# A helical minibinder on an AraC family regulator

The surface that this binder covers is mostly helical, with tryptophans and small nonpolar side chains lying among arginines. It belongs to an AraC family transcriptional regulator from Verrucomicrobiota. The binder, 68 residues in three helices, meets it mainly through helices 1 and 3.

Target sequence: MKPSTLLAHDPRMARVRTQLGRNLDEPLDLETLARDAGVSVRQLERVFARCWGESPRACRRRLRLERAARRLRRSRRSILTIALEAGYASHEAFTRGFTARFGRGPAEYRKSGDVTTAPRDRHMMWTQAWATGLRRHVERPTQTRDTGPA

Starting binder sequence: PETEEERNYRRIRELFLQAYNLDAEIDGSGEIDEEKNRRYRSILEEMMSLAKKVGDPFLQAFLVDQLN

A model of the two together, with the target as the first chain:
């Protein structure tokens, strides 16, 4: 999938997206994000969704779950701690949200080093980031026999 | 001759591949390896520095996500 179909090439919305990622542990503040982008909150929601394919709130929720997945595999933090960091009030609520996103519960996800289940979402994310974030010059062979597993 | 911007993008491409492969290796190992975690973060941080130099806000957003 080409990144240009999901991104409108709006630097303001890229900066808003970066700010969302930097503030995952803080309350979502759409008024500040909109003000910094020079738009109303309603315009922010509309333009952000056009650029990124989801609302700012949905994006933040997704980013929190993706961070939780990394913490499950890359740290010894308890599942309850990870759940609270992802914004869930309980282990049970986190388990439902995580399972809906990743296809297995947090404890099972942590134990499985199964590259075939985790990498599909990772491959799509890295492939889109490669195409989107690098300002490709078409004269380069960026398909990527030489770029490894993708 | 290669411009500074072209050199920066070439380095970003190299780091991107390294990070991509290391990301998969870390998740697939089944064990926590702090050396690999530190190396992964270091690669991302160098890429972020370059992304700022070239002024690429989309790459910056992606890198922030991975550095969380």
């Amino acid at each position: 999938m080409k990144p240009s179909t999901l991104l409108a090439h709006d630097p303001r919305m890229a900066r808003v997206r970066t700010q969302l990622g930097r503030n995952l542990d803080e309350p979502l503040d759409l008024e500040t994000l909109a003000r910094d982008a020079g738009v109303s909150v309603r315009q922010l929601e509309r333009v952000f969704a056009r650029c990124w394919g989801e609302s700012p709130r949905a994006c933040r929720r997704r980013l929190r779950l993706e961070r939780a997945a990394r913490r499950l595999r890359r740290s010894r933090r308890s599942i309850l701690t990870i759940a609270l960091e992802a914004g869930y009030a309980s282990h049970e609520a986190f388990t439902r949200g995580f399972t809906a996103r990743f296809g297995r519960g947090p404890a099972e996800y942590r134990k499985s080093g199964d590259v075939t289940t985790a990498p599909r979402d990772r491959h799509m994310m890295w492939t889109q980031a490669w195409a989107t974030g690098l300002r490709r010059h078409v004269e380069r062979p960026t398909q990527t026999r030489d770029t490894g597993p993708a | 001759p290669e411009t500074e911007e072209e050199r920066n993008y070439r380095r970003i491409r190299e780091l991107f591949l390294q990070a991509y492969n290391l990301d998969a290796e870390i998740d697939g190992s089944g064990e926590i390896d702090e050396e690999k975690n530190r190396r992964y973060r270091s690669i991302l941080e160098e890429m972020m520095s370059l992304a700022k130099k070239v002024g690429d806000p989309f790459l910056q957003a992606f890198l922030v996500d991975q550095l969380n």

All structures and outcomes here are computed predictions, unverified by experiment. Each step alters the parent sequence, meaning the best binder so far, and is judged against it.

## The contact faces of helices 1 and 3

The first step combines Asn21Phe and Pro57Phe. Asn21, in helix 1, has no steady partner on the target, while Pro57, in helix 3, rests on target Ala14. With both substitutions, the predicted interaction is undisturbed, and the parent sequence stays. Phe21 also finds no partner. Phe57 reaches target Pro11 as well as Ala14, but the extra contact appears to be worth little.

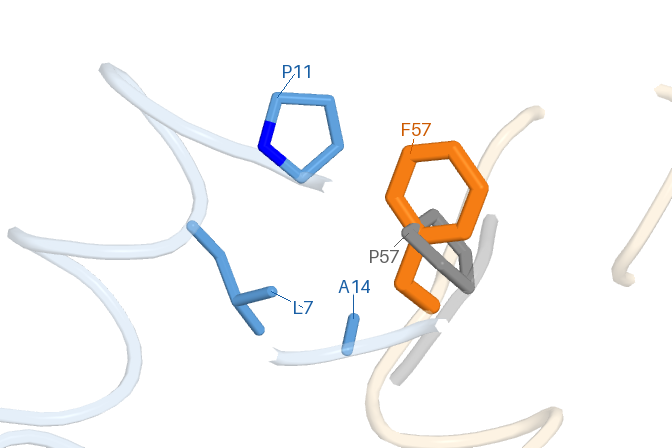
Pro57Phe, with the old side chain in gray, the new one in orange, and target Leu7, Pro11 and Ala14 in blue. Dashes in these pictures mark polar contacts in a single prediction; the text goes by what most predictions agree on, which may be fewer bonds.

Arg13Pro and Asp27Ile both fall in helix 1, where Arg13 lies against target Trp130 and Asp27 forms salt bridges with target Arg74 and Arg122. The variant's affinity is estimated to be lower than that of the parent sequence, and it is set aside. Pro13 touches target Leu134 and Val138, and Ile27 touches target Arg73, Val115 and Arg122. The lost salt bridges could be responsible, as could proline's disruption of helical hydrogen bonding.

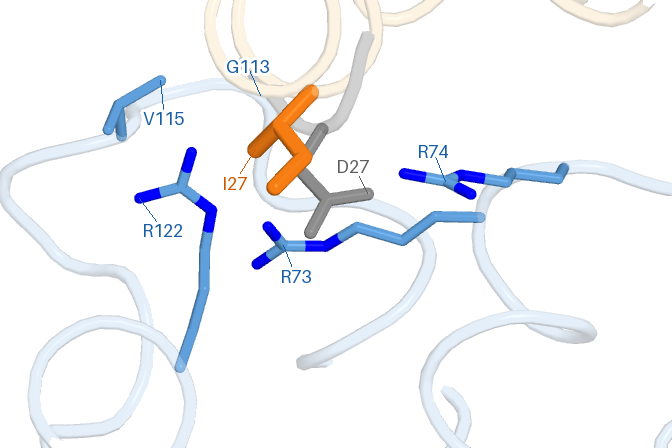
Asp27Ile near target Arg73, Arg74, Val115 and Arg122.

Gln66Met replaces a helix 3 residue that only grazes target Arg70, Met125 and Trp126. The modelled interface is plausibly more stable afterward, and Met66 enters the parent sequence. It settles against target Trp126, while binder Pro57 gains contact with target Pro11. Methionine is about as long as glutamine but nonpolar, which probably suits the indole ring better.

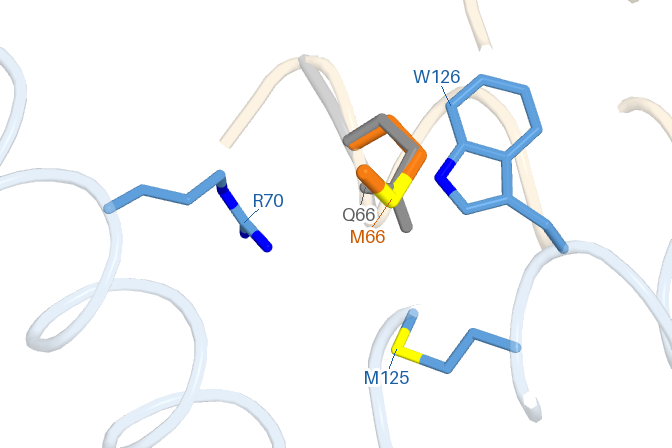
Gln66Met beside target Arg70, Met125 and Trp126.

Tyr20His alters a helix 1 residue that hydrogen-bonds to target His123 and leans on target Trp126. The substitution is predicted to leave complex formation essentially unaffected, so tyrosine stays. His20 keeps the tryptophan contact without the hydrogen bond, suggesting that this bond contributes little.

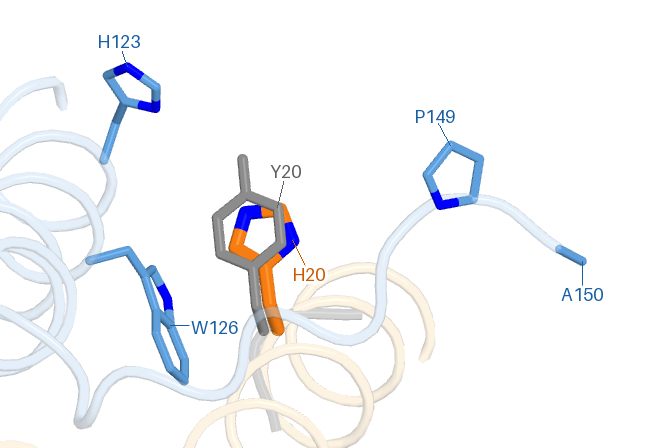
Tyr20His beside target His123 and Trp126.

Ala61Val enlarges a helix 3 residue that touches target Arg17 and Thr18, with a backbone hydrogen bond to the latter. There is reason to expect that it makes binding stronger, and Val61 is carried forward. The valine contacts target Ala14, Arg17 and Trp52, probably filling space that alanine leaves open. Elsewhere, binder Glu6 gains a salt bridge with target Arg140 and a few packing contacts lapse, so the effect may not be wholly local.

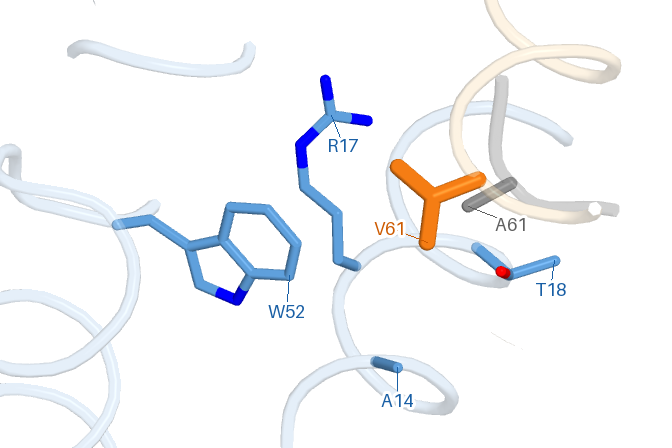
Ala61Val among target Ala14, Arg17, Thr18 and Trp52.

## The acidic end of helix 1

Asp23Leu replaces a residue that forms salt bridges with target Arg74 and Arg122, makes a backbone hydrogen bond with that same Arg74, and touches target Trp126. Due to this substitution, the predicted interaction is severely undermined, and aspartate is retained. Leu23 merely rests against target Arg122, and binder Glu6 and Tyr9 lose contacts farther away. Leucine branches much as aspartate does, so the missing charge between the arginines is the likely cause.

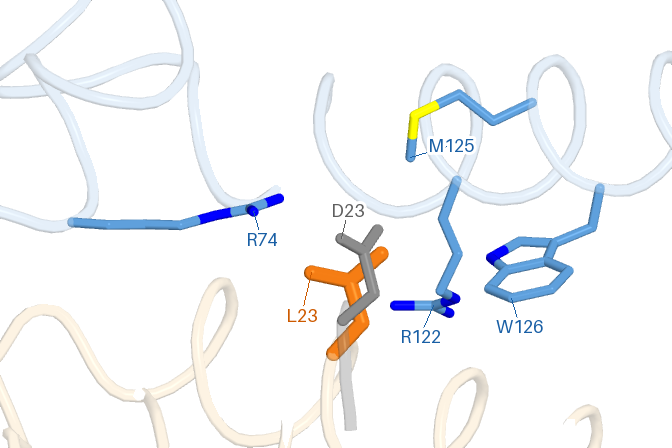
Asp23Leu with target Arg74, Arg122, Met125 and Trp126.

The next step pairs Asp27Phe with Gly28Phe. Asp27 bridges target Arg74 and Arg122, and Gly28 brushes target Gly113 and Val115. The variant's affinity is estimated to be far lower than that of the parent sequence, which stands. The binder cannot be placed reliably on the target, so its new contacts are unknown. Lost charge pairing and crowding by the rings are both possible reasons.

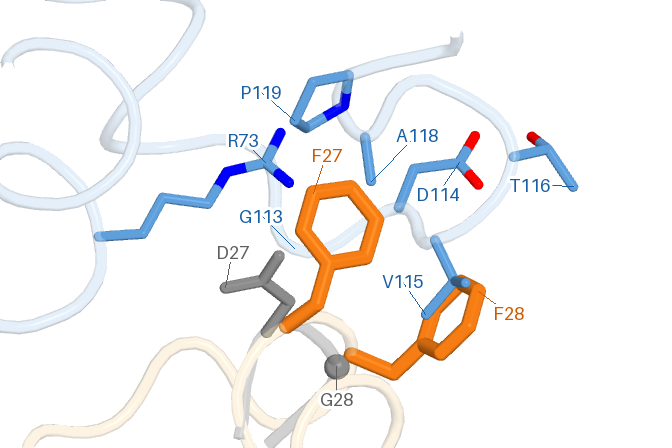
Asp27Phe and Gly28Phe laid onto the parent's pose, near target Arg73, Gly113, Asp114 and Val115.

## Around the start of helix 3

Leu44Pro and Phe58Leu come together. Leu44, in helix 2, just reaches target Trp126, while Phe58, in helix 3, sits against target Ala8 and Thr132. The modelled interface is plausibly less stable, and neither substitution is kept. Pro44 has no lasting target contact, Leu58 meets target Leu7, Trp52 and Thr132, and binder Glu6 and Tyr9 lose polar contacts. Proline may distort helix 2, or leucine may fit less well than a ring; the step cannot separate these effects.

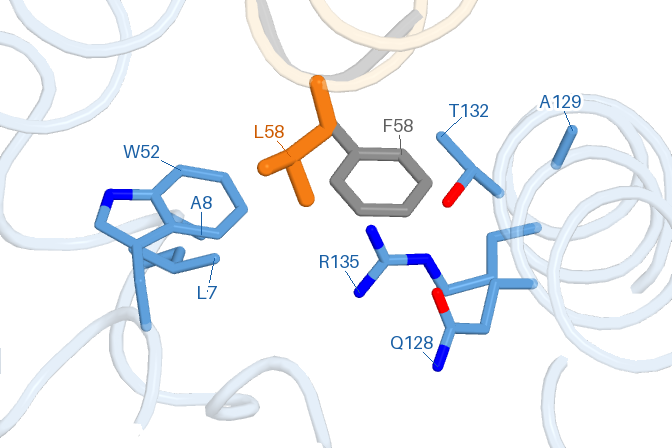
Phe58Leu near target Leu7, Ala8, Trp52 and Thr132.

Tyr20Arg with Phe58Tyr changes the residue lying on target Trp126 and, again, the one against target Ala8 and Thr132. The pair is predicted to leave complex formation much as it is, and is not adopted. Arg20 still touches the tryptophan. Tyr58 contacts target Ala14 and Trp52 and hydrogen-bonds to the backbone of target Asp10, apparently trading one set of contacts for a comparable one.

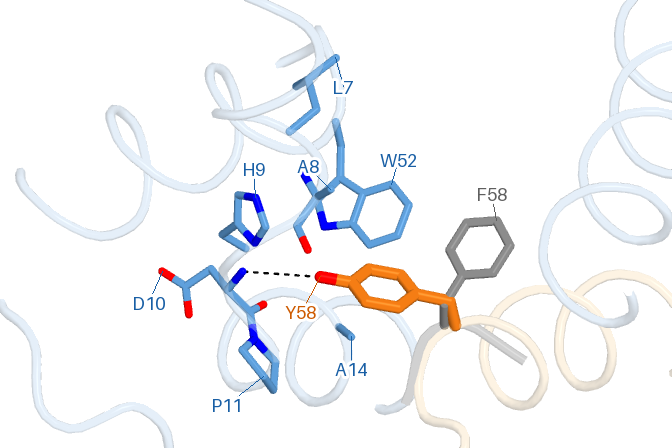
Phe58Tyr near target Ala8, Asp10, Ala14 and Trp52.

## Helix 2 and the neighbourhood of binder Tyr20

Lys52Arg exchanges a helix 2 residue whose positive charge lies close to target Arg22. There is reason to expect that binding becomes neither stronger nor weaker, and the parent sequence stays. Arg52 holds the same charge near the same neighbour, so any repulsion presumably persists.

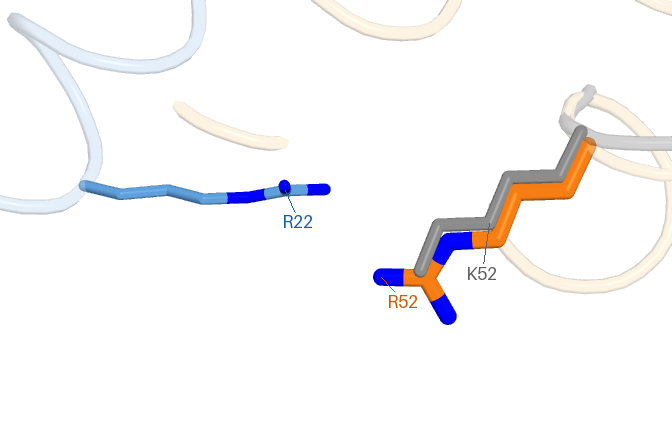
Lys52Arg opposite target Arg22.

Ala24Ser adds a hydroxyl to a helix 1 residue in marginal contact with target Val115. The computed interaction is undisturbed by the change, and alanine remains. Ser24 has no steady partner, and although contacts shift elsewhere, the position seems peripheral.

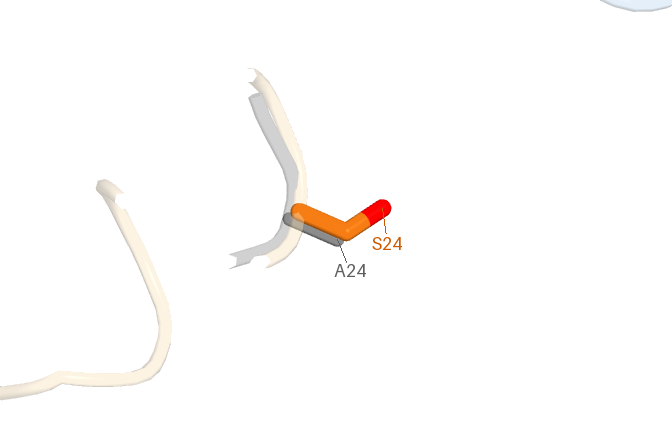
Ala24Ser, with no target residue close enough to be drawn.

Tyr20Trp puts a larger ring where tyrosine meets target Trp126. The variant's affinity is estimated to be close to that of the parent sequence, which is retained. Trp20 lies against target His123 and Trp126 and hydrogen-bonds to the histidine, yet the added aromatic surface brings no evident benefit.

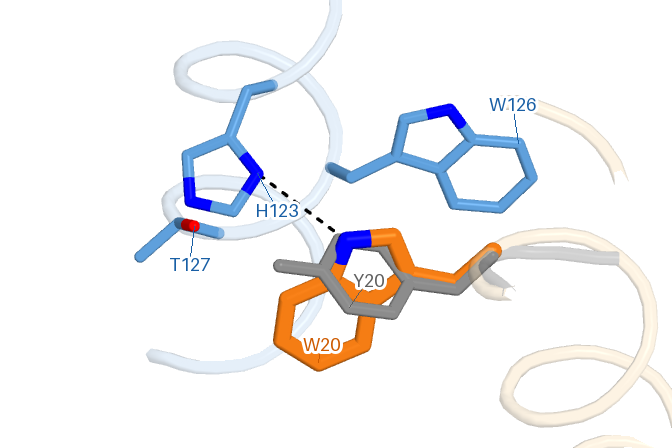
Tyr20Trp beside target His123, Trp126 and Thr127.

Tyr20Arg, now on its own, replaces the same ring on target Trp126. The modelled interface is plausibly as stable as before, and tyrosine again stays. Arg20 preserves the contact. Since histidine, tryptophan and arginine all do so, the position may simply need enough side chain to reach the indole.

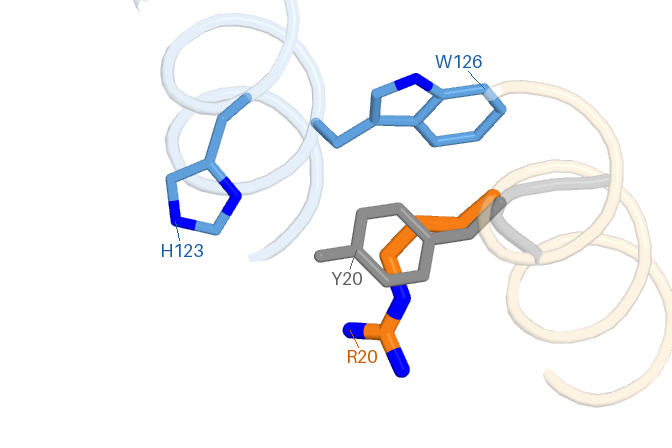
Tyr20Arg beside target His123 and Trp126.

Tyr40Leu and Lys52Glu both lie in helix 2, where Tyr40 skims target Arg74 and Trp126 and Lys52 faces target Arg22. Together they are predicted to favor complex formation, and both join the parent sequence. Leu40 only grazes target Arg74, whereas Glu52 forms a salt bridge with target Arg22. Binder Asp23 also gains a hydrogen bond to target Trp126. Turning repulsion into attraction is an appealing explanation, but neither substitution is tested alone, so the credit belongs to the pair.

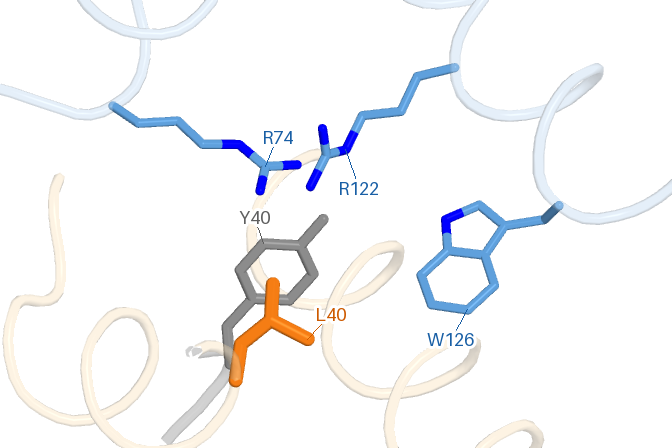
Tyr40Leu near target Arg74, Arg122 and Trp126.

## Along helix 1 and across to helix 3

Asn8Asp introduces a charge at a helix 1 position with no regular target contact. Binding is expected to be neither stronger nor weaker, and asparagine is kept. Asp8 is equally unengaged, which probably explains the indifference.

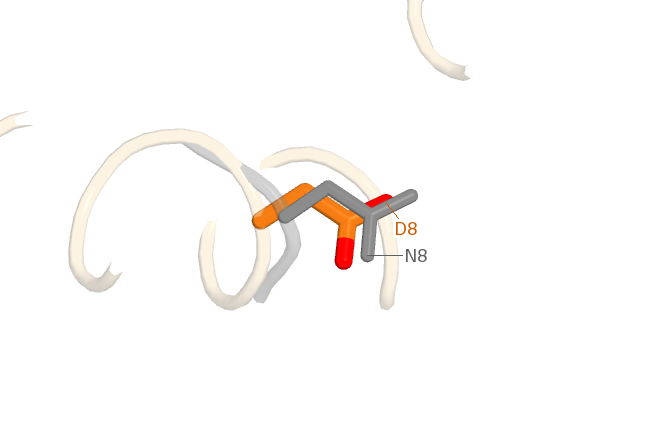
Asn8Asp, with no target residue near enough to be shown.

Phe16Leu removes a helix 1 ring that lies against target Trp126, Trp130 and Leu134. Due to this substitution, the predicted interaction is undermined, and phenylalanine stays. Leu16 touches both tryptophans and target Ala129 but no longer reaches target Leu134. Binder Tyr9 and Ile12 also lose that leucine, and binder Arg13 loses target Trp130. The ring may therefore help seat this whole stretch of helix.

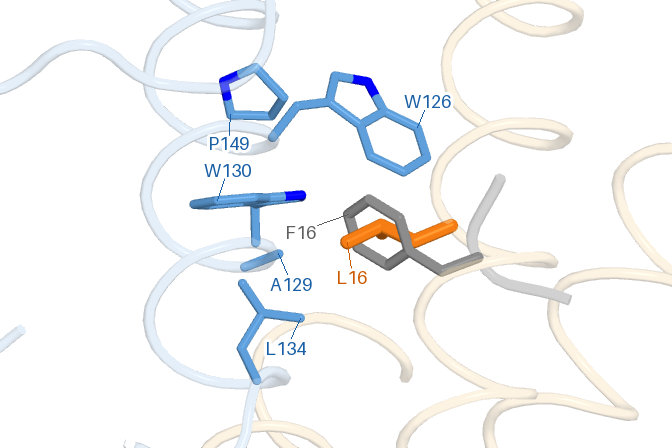
Phe16Leu among target Trp126, Ala129, Trp130 and Leu134.

Asp65Asn neutralizes a helix 3 residue that has a salt bridge with target Arg17, a backbone hydrogen bond with target Arg70 and a contact with target Met125. The variant's affinity is estimated to be far lower than that of the parent sequence, and it is discarded. Asn65 keeps only the backbone hydrogen bond. Because the two side chains are nearly the same size, the lost charge is the likeliest cause.

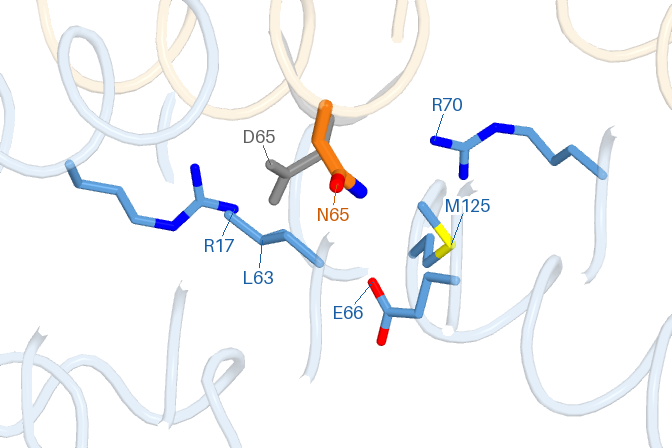
Asp65Asn with target Arg17, Leu63, Arg70 and Met125.

## The interface as a whole

The best design carries Tyr40Leu, Lys52Glu, Ala61Val and Gln66Met. It is predicted to bind far better than the starting binder, and its interface is modelled with confidence.

Final binder sequence: PETEEERNYRRIRELFLQAYNLDAEIDGSGEIDEEKNRRLRSILEEMMSLAEKVGDPFLQVFLVDMLN

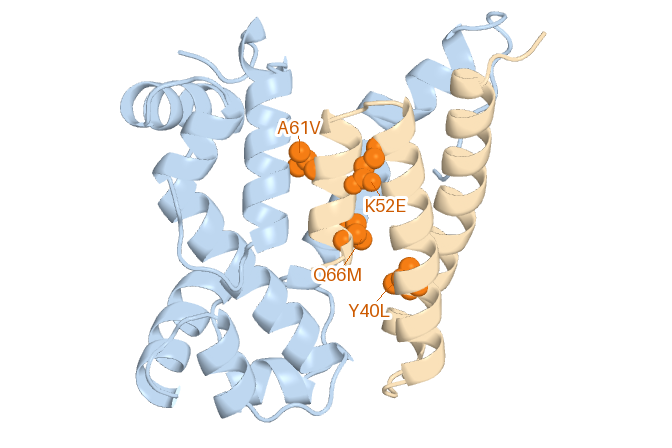
The final complex, with the target in pale blue, the binder in pale orange, and the side chains that differ from the start as orange spheres.

The predictions favor a binder that answers the target's arginines with carboxylates. The clearest cases are Asp23, between target Arg74 and Arg122, and Asp65, opposite target Arg17. Binder Asp27 and Glu52 fit the same pattern, although their evidence comes from paired substitutions.

They also favor nonpolar side chains on the target's tryptophans: Phe16 against target Trp126 and Trp130, Met66 against target Trp126, and Val61 beside target Trp52. Binder position 58 appears to accept phenylalanine or tyrosine, and position 20 takes several large side chains, while the changes tried at 8, 21, 24 and 57 make little difference.

Above all, the predictions argue against removing the charge at binder position 23 or 65, and they also disfavor trading the ring at 16 for leucine. With less certainty about the individual causes, they discourage prolines within helices 1 and 2 and bulky nonpolar residues at positions 27 and 28.